Engineer: The target is a bacterial leucine rich repeat variant: MFKGGISEEQNKDWFSDYIDAGSEFLDQQSVESIERLSMHAAPRVRRRLAENACCPQAILERLSRDSDAEVRSAVAANPATPVDLVFALALDTDATVRYAMAEDASLPAGVLRLLSRDDNPYVSCRARKTLALLRRKWRRSSEYAGQIIIGFPGTGNADDADHERSA

The starting nanobody is: QVQLVESGGGLVQAGGSLRLSCTASGRTDNIYMMAWFRQAPGKEREFLATVNWGSGSTYYMDSVKGRFTISRDKGKNTVYLQMDSLKPEDTAVYYCTAIVRDFDFILYWGQGTQVTVSS

A model of the two together, with the target as the first chain:
Amino acid sequence: MFKGGISEEQNKDWFSDYIDAGSEFLDQQSVESIERLSMHAAPRVRRRLAENACCPQAILERLSRDSDAEVRSAVAANPATPVDLVFALALDTDATVRYAMAEDASLPAGVLRLLSRDDNPYVSCRARKTLALLRRKWRRSSEYAGQIIIGFPGTGNADDADHERSA
Amino acid sequence: QVQLVESGGGLVQAGGSLRLSCTASGRTDNIYMMAWFRQAPGKEREFLATVNWGSGSTYYMDSVKGRFTISRDKGKNTVYLQMDSLKPEDTAVYYCTAIVRDFDFILYWGQGTQVTVSS
């Protein structure tokens, strides 16, 4: 009766399982170990490293040029990735990278607006939907806060006396 | 409103080199990044490289590794693509682009310049 038994996937992927133990795992690793993970032959291992919120920025820069599109998508989604790299990834040749970005509401609005003008209609349509979702979430959050609210940046709405609560 | 004019394309033998230039005019003080793309016949447009206009930091996508180098000269409002060790599969129309920050981020395109690499 095998529990967690030996499989080809388990033998090949123990590094990815290892880094999935969370951000504290990377804090415990040497620079050399992290660099080795970033150059691992299996794209799944490199992708998991790119997904880790504690991944060093230098490693994210290297992985932004990775041959595997899923690794590059993971770099774009990582909150630690410098904004310049995120803009560069918005130019990626692979529409699957740009589409994954277009559906990511966590990306800067400027990146999503760039993607909303993408030549690929699936990417541009998806980015516009994501921007609409962000505008809806922003309004809802502002209403619950009970504060005087200026509209979503770039909307240009003129607030009137209704939004200035004297309470 | 940024206009981009490419130059330096042409016919070259395999193993040779070319340097493409792209000069920006108009409201160039809002350029955020400039980039090079290419499109071979029957293929999708391919991103090659980008450079941050302010910092000069460069990013290369889709392994034109070691053969192509992007650079910029802010004084001349010009971005360059140095292409070494050219192969027939590098034959394409090469496009200069600029990401310009206004109220939004807008990608502007040049007209393209033909590069033909003969065997």

Analyst: Every structure and effect here comes from a model's prediction of the interface, not from measurement.

Engineer: Numbering sequentially along each chain, what does Leu107→Ile do in the binder's CDR3?

Analyst: It is predicted to weaken binding. Leu107 rests against target Leu91, whereas isoleucine meets target Leu114 instead. Branching nearer the backbone may spoil the fit with Leu91, and new contacts from binder Tyr59 to target Ser64 and Arg65 apparently do not compensate. The starting sequence remains the working design.

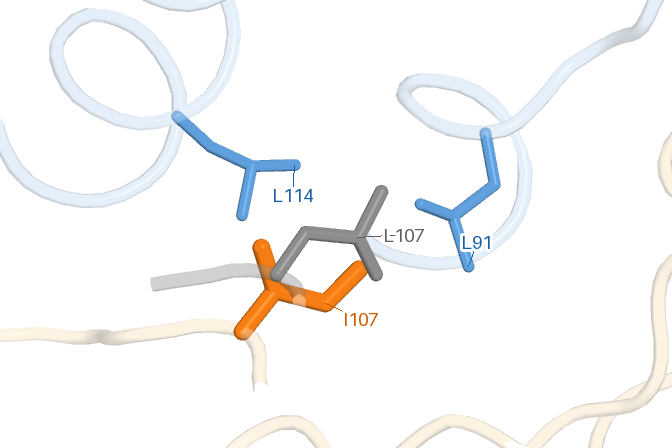
Leu107→Ile near target Leu91 and Leu114, with the old side chain gray, the new one orange and target residues blue. Only one of the repeated predictions is pictured each time, with dashes for its possible hydrogen bonds; the text goes by what most predictions agree on, which may be fewer bonds.

Engineer: What about Ile99→Leu, also in CDR3?

Analyst: That is predicted to be neutral. The side chain trades target Leu91 for Phe87 and Leu114, plausibly an even exchange of hydrophobic packing. Ile99 stays.

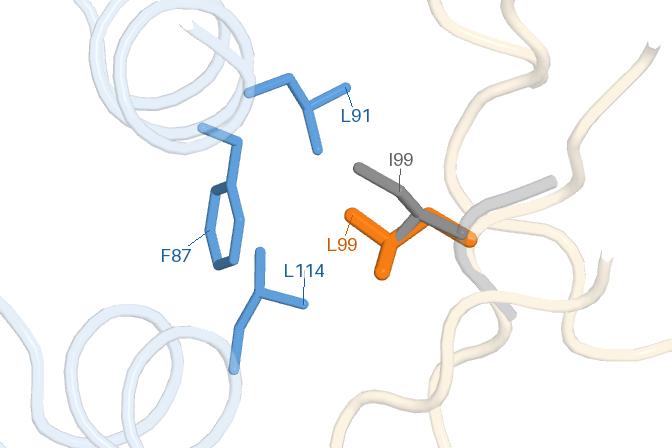
Ile99→Leu with target Phe87, Leu91 and Leu114.

Engineer: And Ile106→Arg in the same loop?

Analyst: This candidate is a better predicted binder and becomes the working design. Ile106 has no consistent partner, while arginine lies close to target Arg117. Like charges ordinarily repel, so the contacts do not explain the gain.

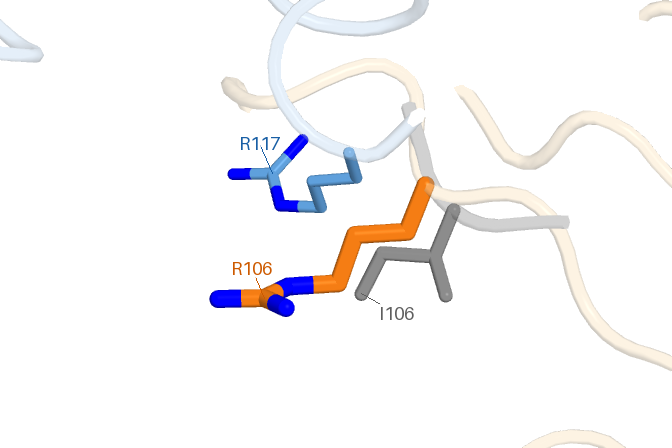
Ile106→Arg beside target Arg117.

Engineer: How does Tyr59→Glu/Ile99→Trp/Arg106→Gln fare?

Analyst: It is far less likely to bind, by the model, and is dropped. In the working design, CDR2's Tyr59 covers target Leu85 and Ala88, Ile99 meets target Leu91, and Arg106 neighbors target Arg117. The candidate cannot be placed reliably. Charge on a nonpolar patch or excess bulk at 99 could be responsible, but the effects cannot be separated.

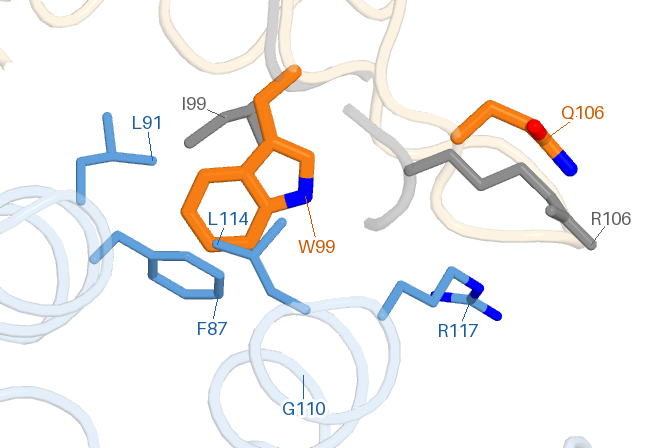
Ile99→Trp and Arg106→Gln overlaid on the earlier pose, with target Phe87, Leu91, Leu114 and Arg117.

Engineer: What happens with Thr58→Val/Phe105→Arg/Leu107→Met?

Analyst: The set is predicted to be strongly deleterious, so the working design stands. Beforehand, CDR2's Thr58 only grazes target Arg65, while CDR3's Phe105 lies against target Phe87 and Gly110, and Leu107 against target Leu91. Afterward, no dependable binding arrangement emerges. Putting a charge where the aromatic ring sits is a plausible cause, though this candidate does not isolate it.

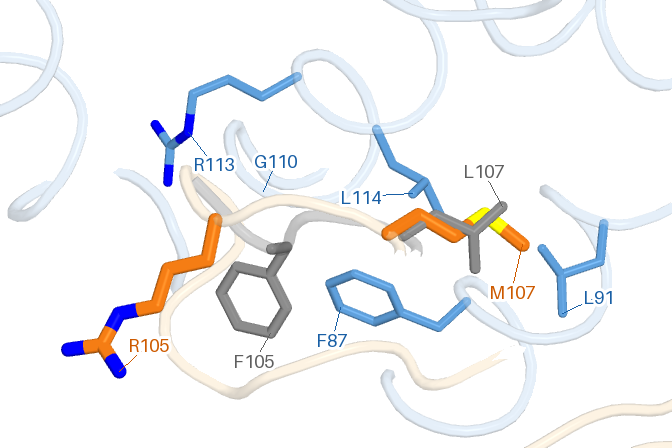
Phe105→Arg and Leu107→Met overlaid on the earlier pose, with target Phe87, Leu91 and Gly110.

Engineer: What about Asp29→Ser/Asn30→Ser/Phe103→Glu, spanning CDR1 and CDR3?

Analyst: Together they are predicted to strengthen binding, and all join Arg106 in the working design. Positions 29 and 30 make no lasting target contact before or after. Phe103's backbone hydrogen bond to target Arg113 gives way to a glancing contact between Glu103 and target Arg117, and binder Asp104 gains packing against Arg113. An acid may suit this arginine-rich area, but no single substitution can take the credit.

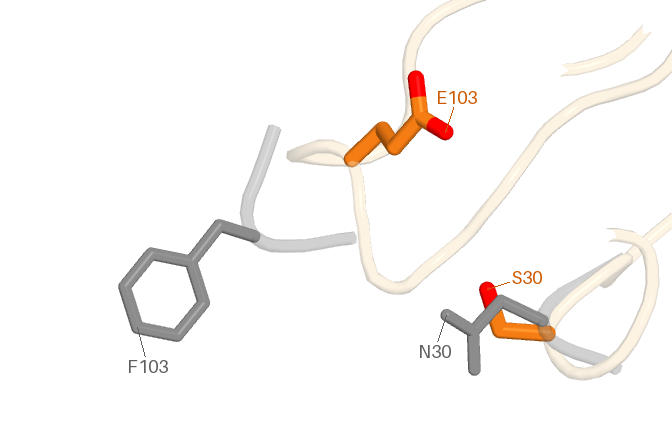
Phe103→Glu and Asn30→Ser, with the old binder overlaid on the new pose.

Engineer: How does Tyr59→Phe/Asp104→Trp/Phe105→Pro compare?

Analyst: It is a much poorer predicted binder and is discarded. Tyr59 normally hydrogen-bonds to the backbone of target Ser64, Asp104 forms salt bridges with target Arg113 and Arg117, and Phe105 meets target Phe87 and Gly110. The candidate gives up the hydroxyl, the charge and the ring at 105, and proline may distort the loop. Its placement is too uncertain to reveal new contacts.

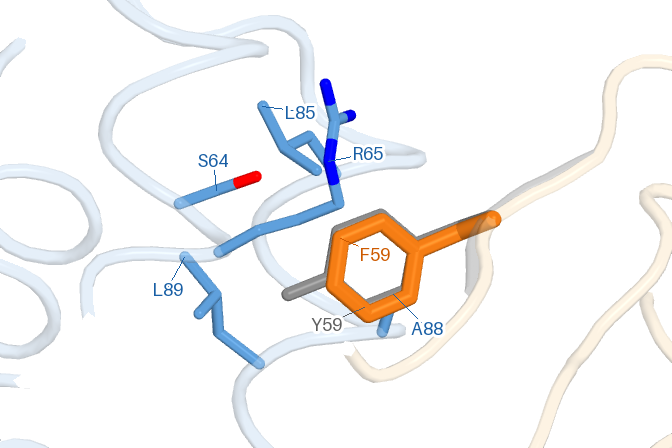
Tyr59→Phe overlaid on the earlier pose, with target Ser64, Arg65, Leu85 and Ala88.

Engineer: And Tyr32→Phe/Glu103→Asp/Leu107→Thr?

Analyst: This is predicted to weaken binding greatly and is not kept. In CDR1, Phe32 retains tyrosine's contact with target Phe87 but loses its hydrogen bond to target Asp84. The shorter Asp103 no longer brushes target Arg117, and Thr107 leaves target Leu91, only skimming Leu114. Binder Asp104 also loses a backbone hydrogen bond to Arg117. Lost leucine packing would fit the Leu107→Ile result, although the other substitutions may contribute.

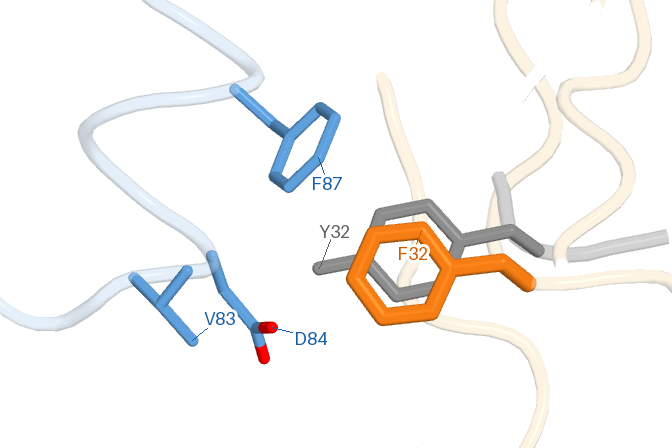
Tyr32→Phe with target Val83, Asp84 and Phe87.

Engineer: What does Ala35→Trp/Asn52→Lys/Glu103→Tyr do?

Analyst: By the model, it makes the nanobody far less likely to bind, so nothing carries forward. In the working design, CDR1's Ala35 lightly touches target Leu91, CDR2's Asn52 hydrogen-bonds to target Asp84, and Glu103 grazes target Arg117. The candidate has no trustworthy pose. Lysine could in principle pair with Asp84, but either it or tryptophan may be too large for the available space.

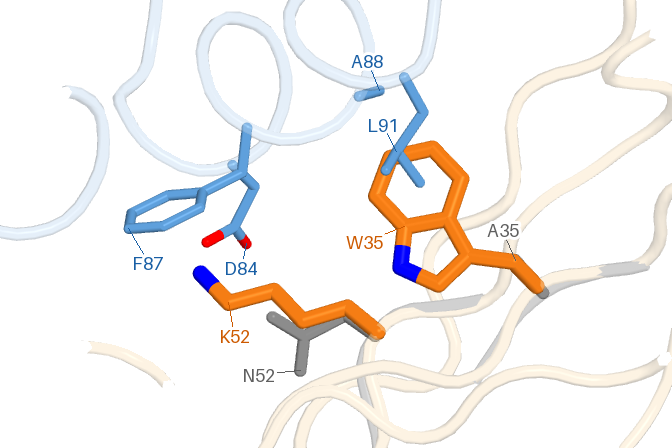
Ala35→Trp and Asn52→Lys overlaid on the earlier pose, with target Asp84, Phe87, Ala88 and Leu91.

Engineer: How about Ile99→Thr/Asp104→Glu/Arg106→Gln, all in CDR3?

Analyst: The combination is predicted to be deleterious and is set aside. Thr99 loses isoleucine's contact with target Leu91. Glu104 keeps the salt bridge to target Arg117, but not the backbone hydrogen bond or the contacts with target Arg113. Gln106 scarcely reaches Arg117, which Arg106 lies against in the working design. Side-chain length may matter alongside charge at 104, though any of these losses could contribute.

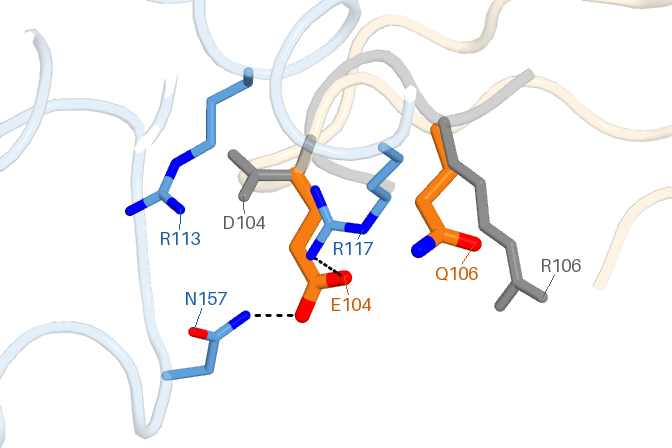
Asp104→Glu and Arg106→Gln with target Arg113 and Arg117.

Engineer: What is the effect of Ser57→Asn in CDR2?

Analyst: Predicted binding is about unchanged, and Ser57 stays. Serine has no regular partner, and asparagine only brushes target Asp84. Binder Tyr59 gains contact with Asp84 while losing target Ser64 and Arg65, which suggests those contacts are replaceable.

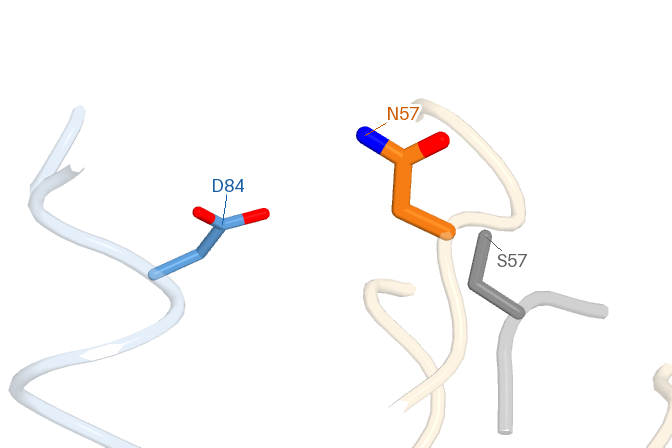
Ser57→Asn near target Asp84.

Engineer: And Phe105→Arg by itself?

Analyst: Alone, it is predicted to weaken binding sharply, so Phe105 is retained. The ring's packing against target Phe87 and Gly110 is removed, and the model cannot settle on a complex. Arginine probably suits this nonpolar spot poorly, especially with target Arg113 and Arg117 nearby. That could be enough to account for the earlier candidate containing it.

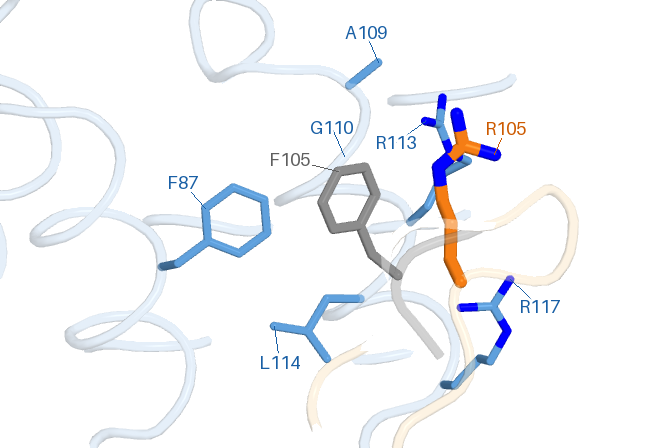
Phe105→Arg overlaid on the earlier pose, with target Phe87, Gly110, Arg113 and Arg117.

Engineer: What comes of Tyr32→Lys/Ser55→Ile/Phe105→Trp?

Analyst: It is a far poorer predicted binder and is not adopted. Before the change, Tyr32 engages target Asp84 and Phe87, CDR2's Ser55 has no stable contact, and Phe105 sits against target Phe87 and Gly110. The new contacts cannot be read with confidence. Tryptophan may be too bulky, or the ring at 32 may be missed.

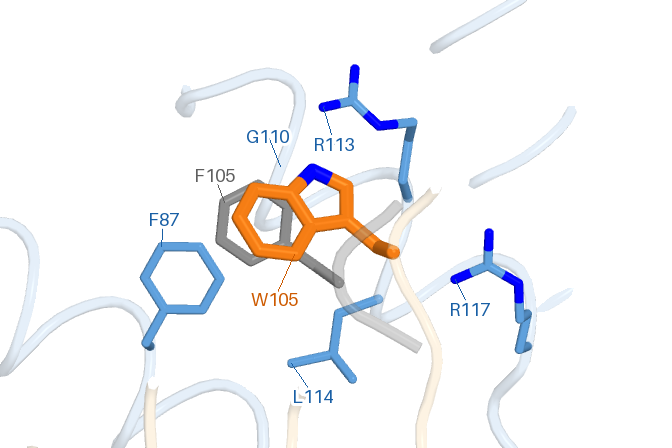
Phe105→Trp overlaid on the earlier pose, with target Phe87, Gly110 and Leu114.

Engineer: What does Tyr32→Phe do on its own?

Analyst: It is predicted to be neutral, and the working design keeps tyrosine. The hydrogen bond to target Asp84 disappears, but the ring still meets target Phe87, while binder Met33 and Asn52 gain packing against Phe87 and Asp84, respectively. The hydroxyl thus seems dispensable, which points to Glu103→Asp, Leu107→Thr or a combined effect in the earlier candidate.

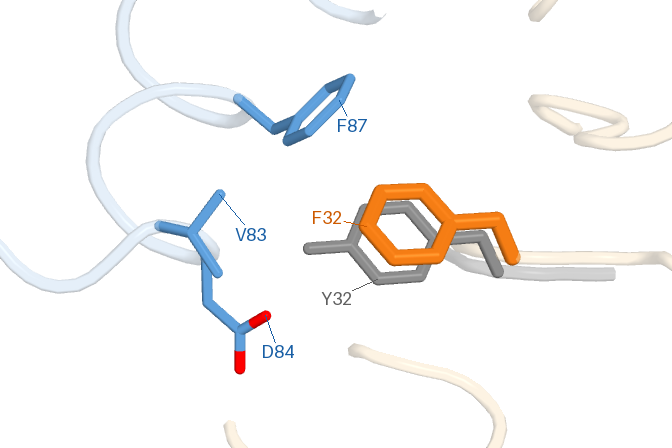
Tyr32→Phe beside target Val83, Asp84 and Phe87.

Engineer: And Tyr32→Gly/Glu103→Gln/Phe105→Ser?

Analyst: That candidate is much less likely to bind, by the model, leaving the working design unchanged. It removes the rings at 32 and 105 that contact target Phe87 and neutralizes the acid near target Arg117. No reliable pose results, plausibly because glycine and serine are too small to replace the aromatic packing.

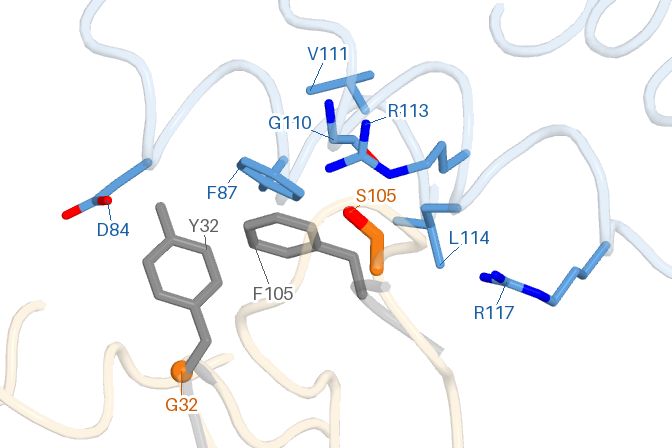
Phe105→Ser and Tyr32→Gly overlaid on the earlier pose, with target Asp84, Phe87 and Gly110.

Engineer: Which design is best overall?

Analyst: The one carrying Asp29→Ser/Asn30→Ser/Phe103→Glu/Ile106→Arg, a far better predicted binder than the start, with a confidently modelled interface: QVQLVESGGGLVQAGGSLRLSCTASGRTSSIYMMAWFRQAPGKEREFLATVNWGSGSTYYMDSVKGRFTISRDKGKNTVYLQMDSLKPEDTAVYYCTAIVRDEDFRLYWGQGTQVTVSS

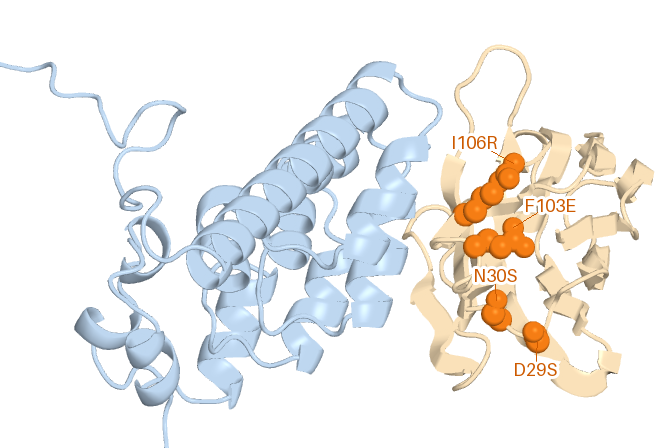
The final complex, with the target pale blue, the binder pale orange and side chains that differ from the start as orange spheres.

Engineer: What does this target want from a binder?

Analyst: The predictions favor hydrophobic cover over target Phe87 and Leu91, bordered by polar partners. Binder Phe105 and a ring at 32, either tyrosine or phenylalanine, cover Phe87. Binder Leu107, Ile99 and framework Phe37 and Phe47 surround Leu91, with leucine also tolerated at 99. Binder Tyr59 covers target Leu85 and Ala88.

At the edges, binder Asp104 pairs with target Arg113 and Arg117, and binder Asn52 with target Asp84, though neither is varied alone. Framework Arg45 and Asp62, never varied, form salt bridges with target Asp119 and Arg65, respectively. The predicted gains come from the periphery: Arg106, and Ser29, Ser30 and Glu103 as a group.

The predictions argue most directly against arginine at 105 and isoleucine at 107. Less specifically, they disfavor combinations that strip aromatic packing, put bulk or charge into the hydrophobic center, or replace the short acid at 104.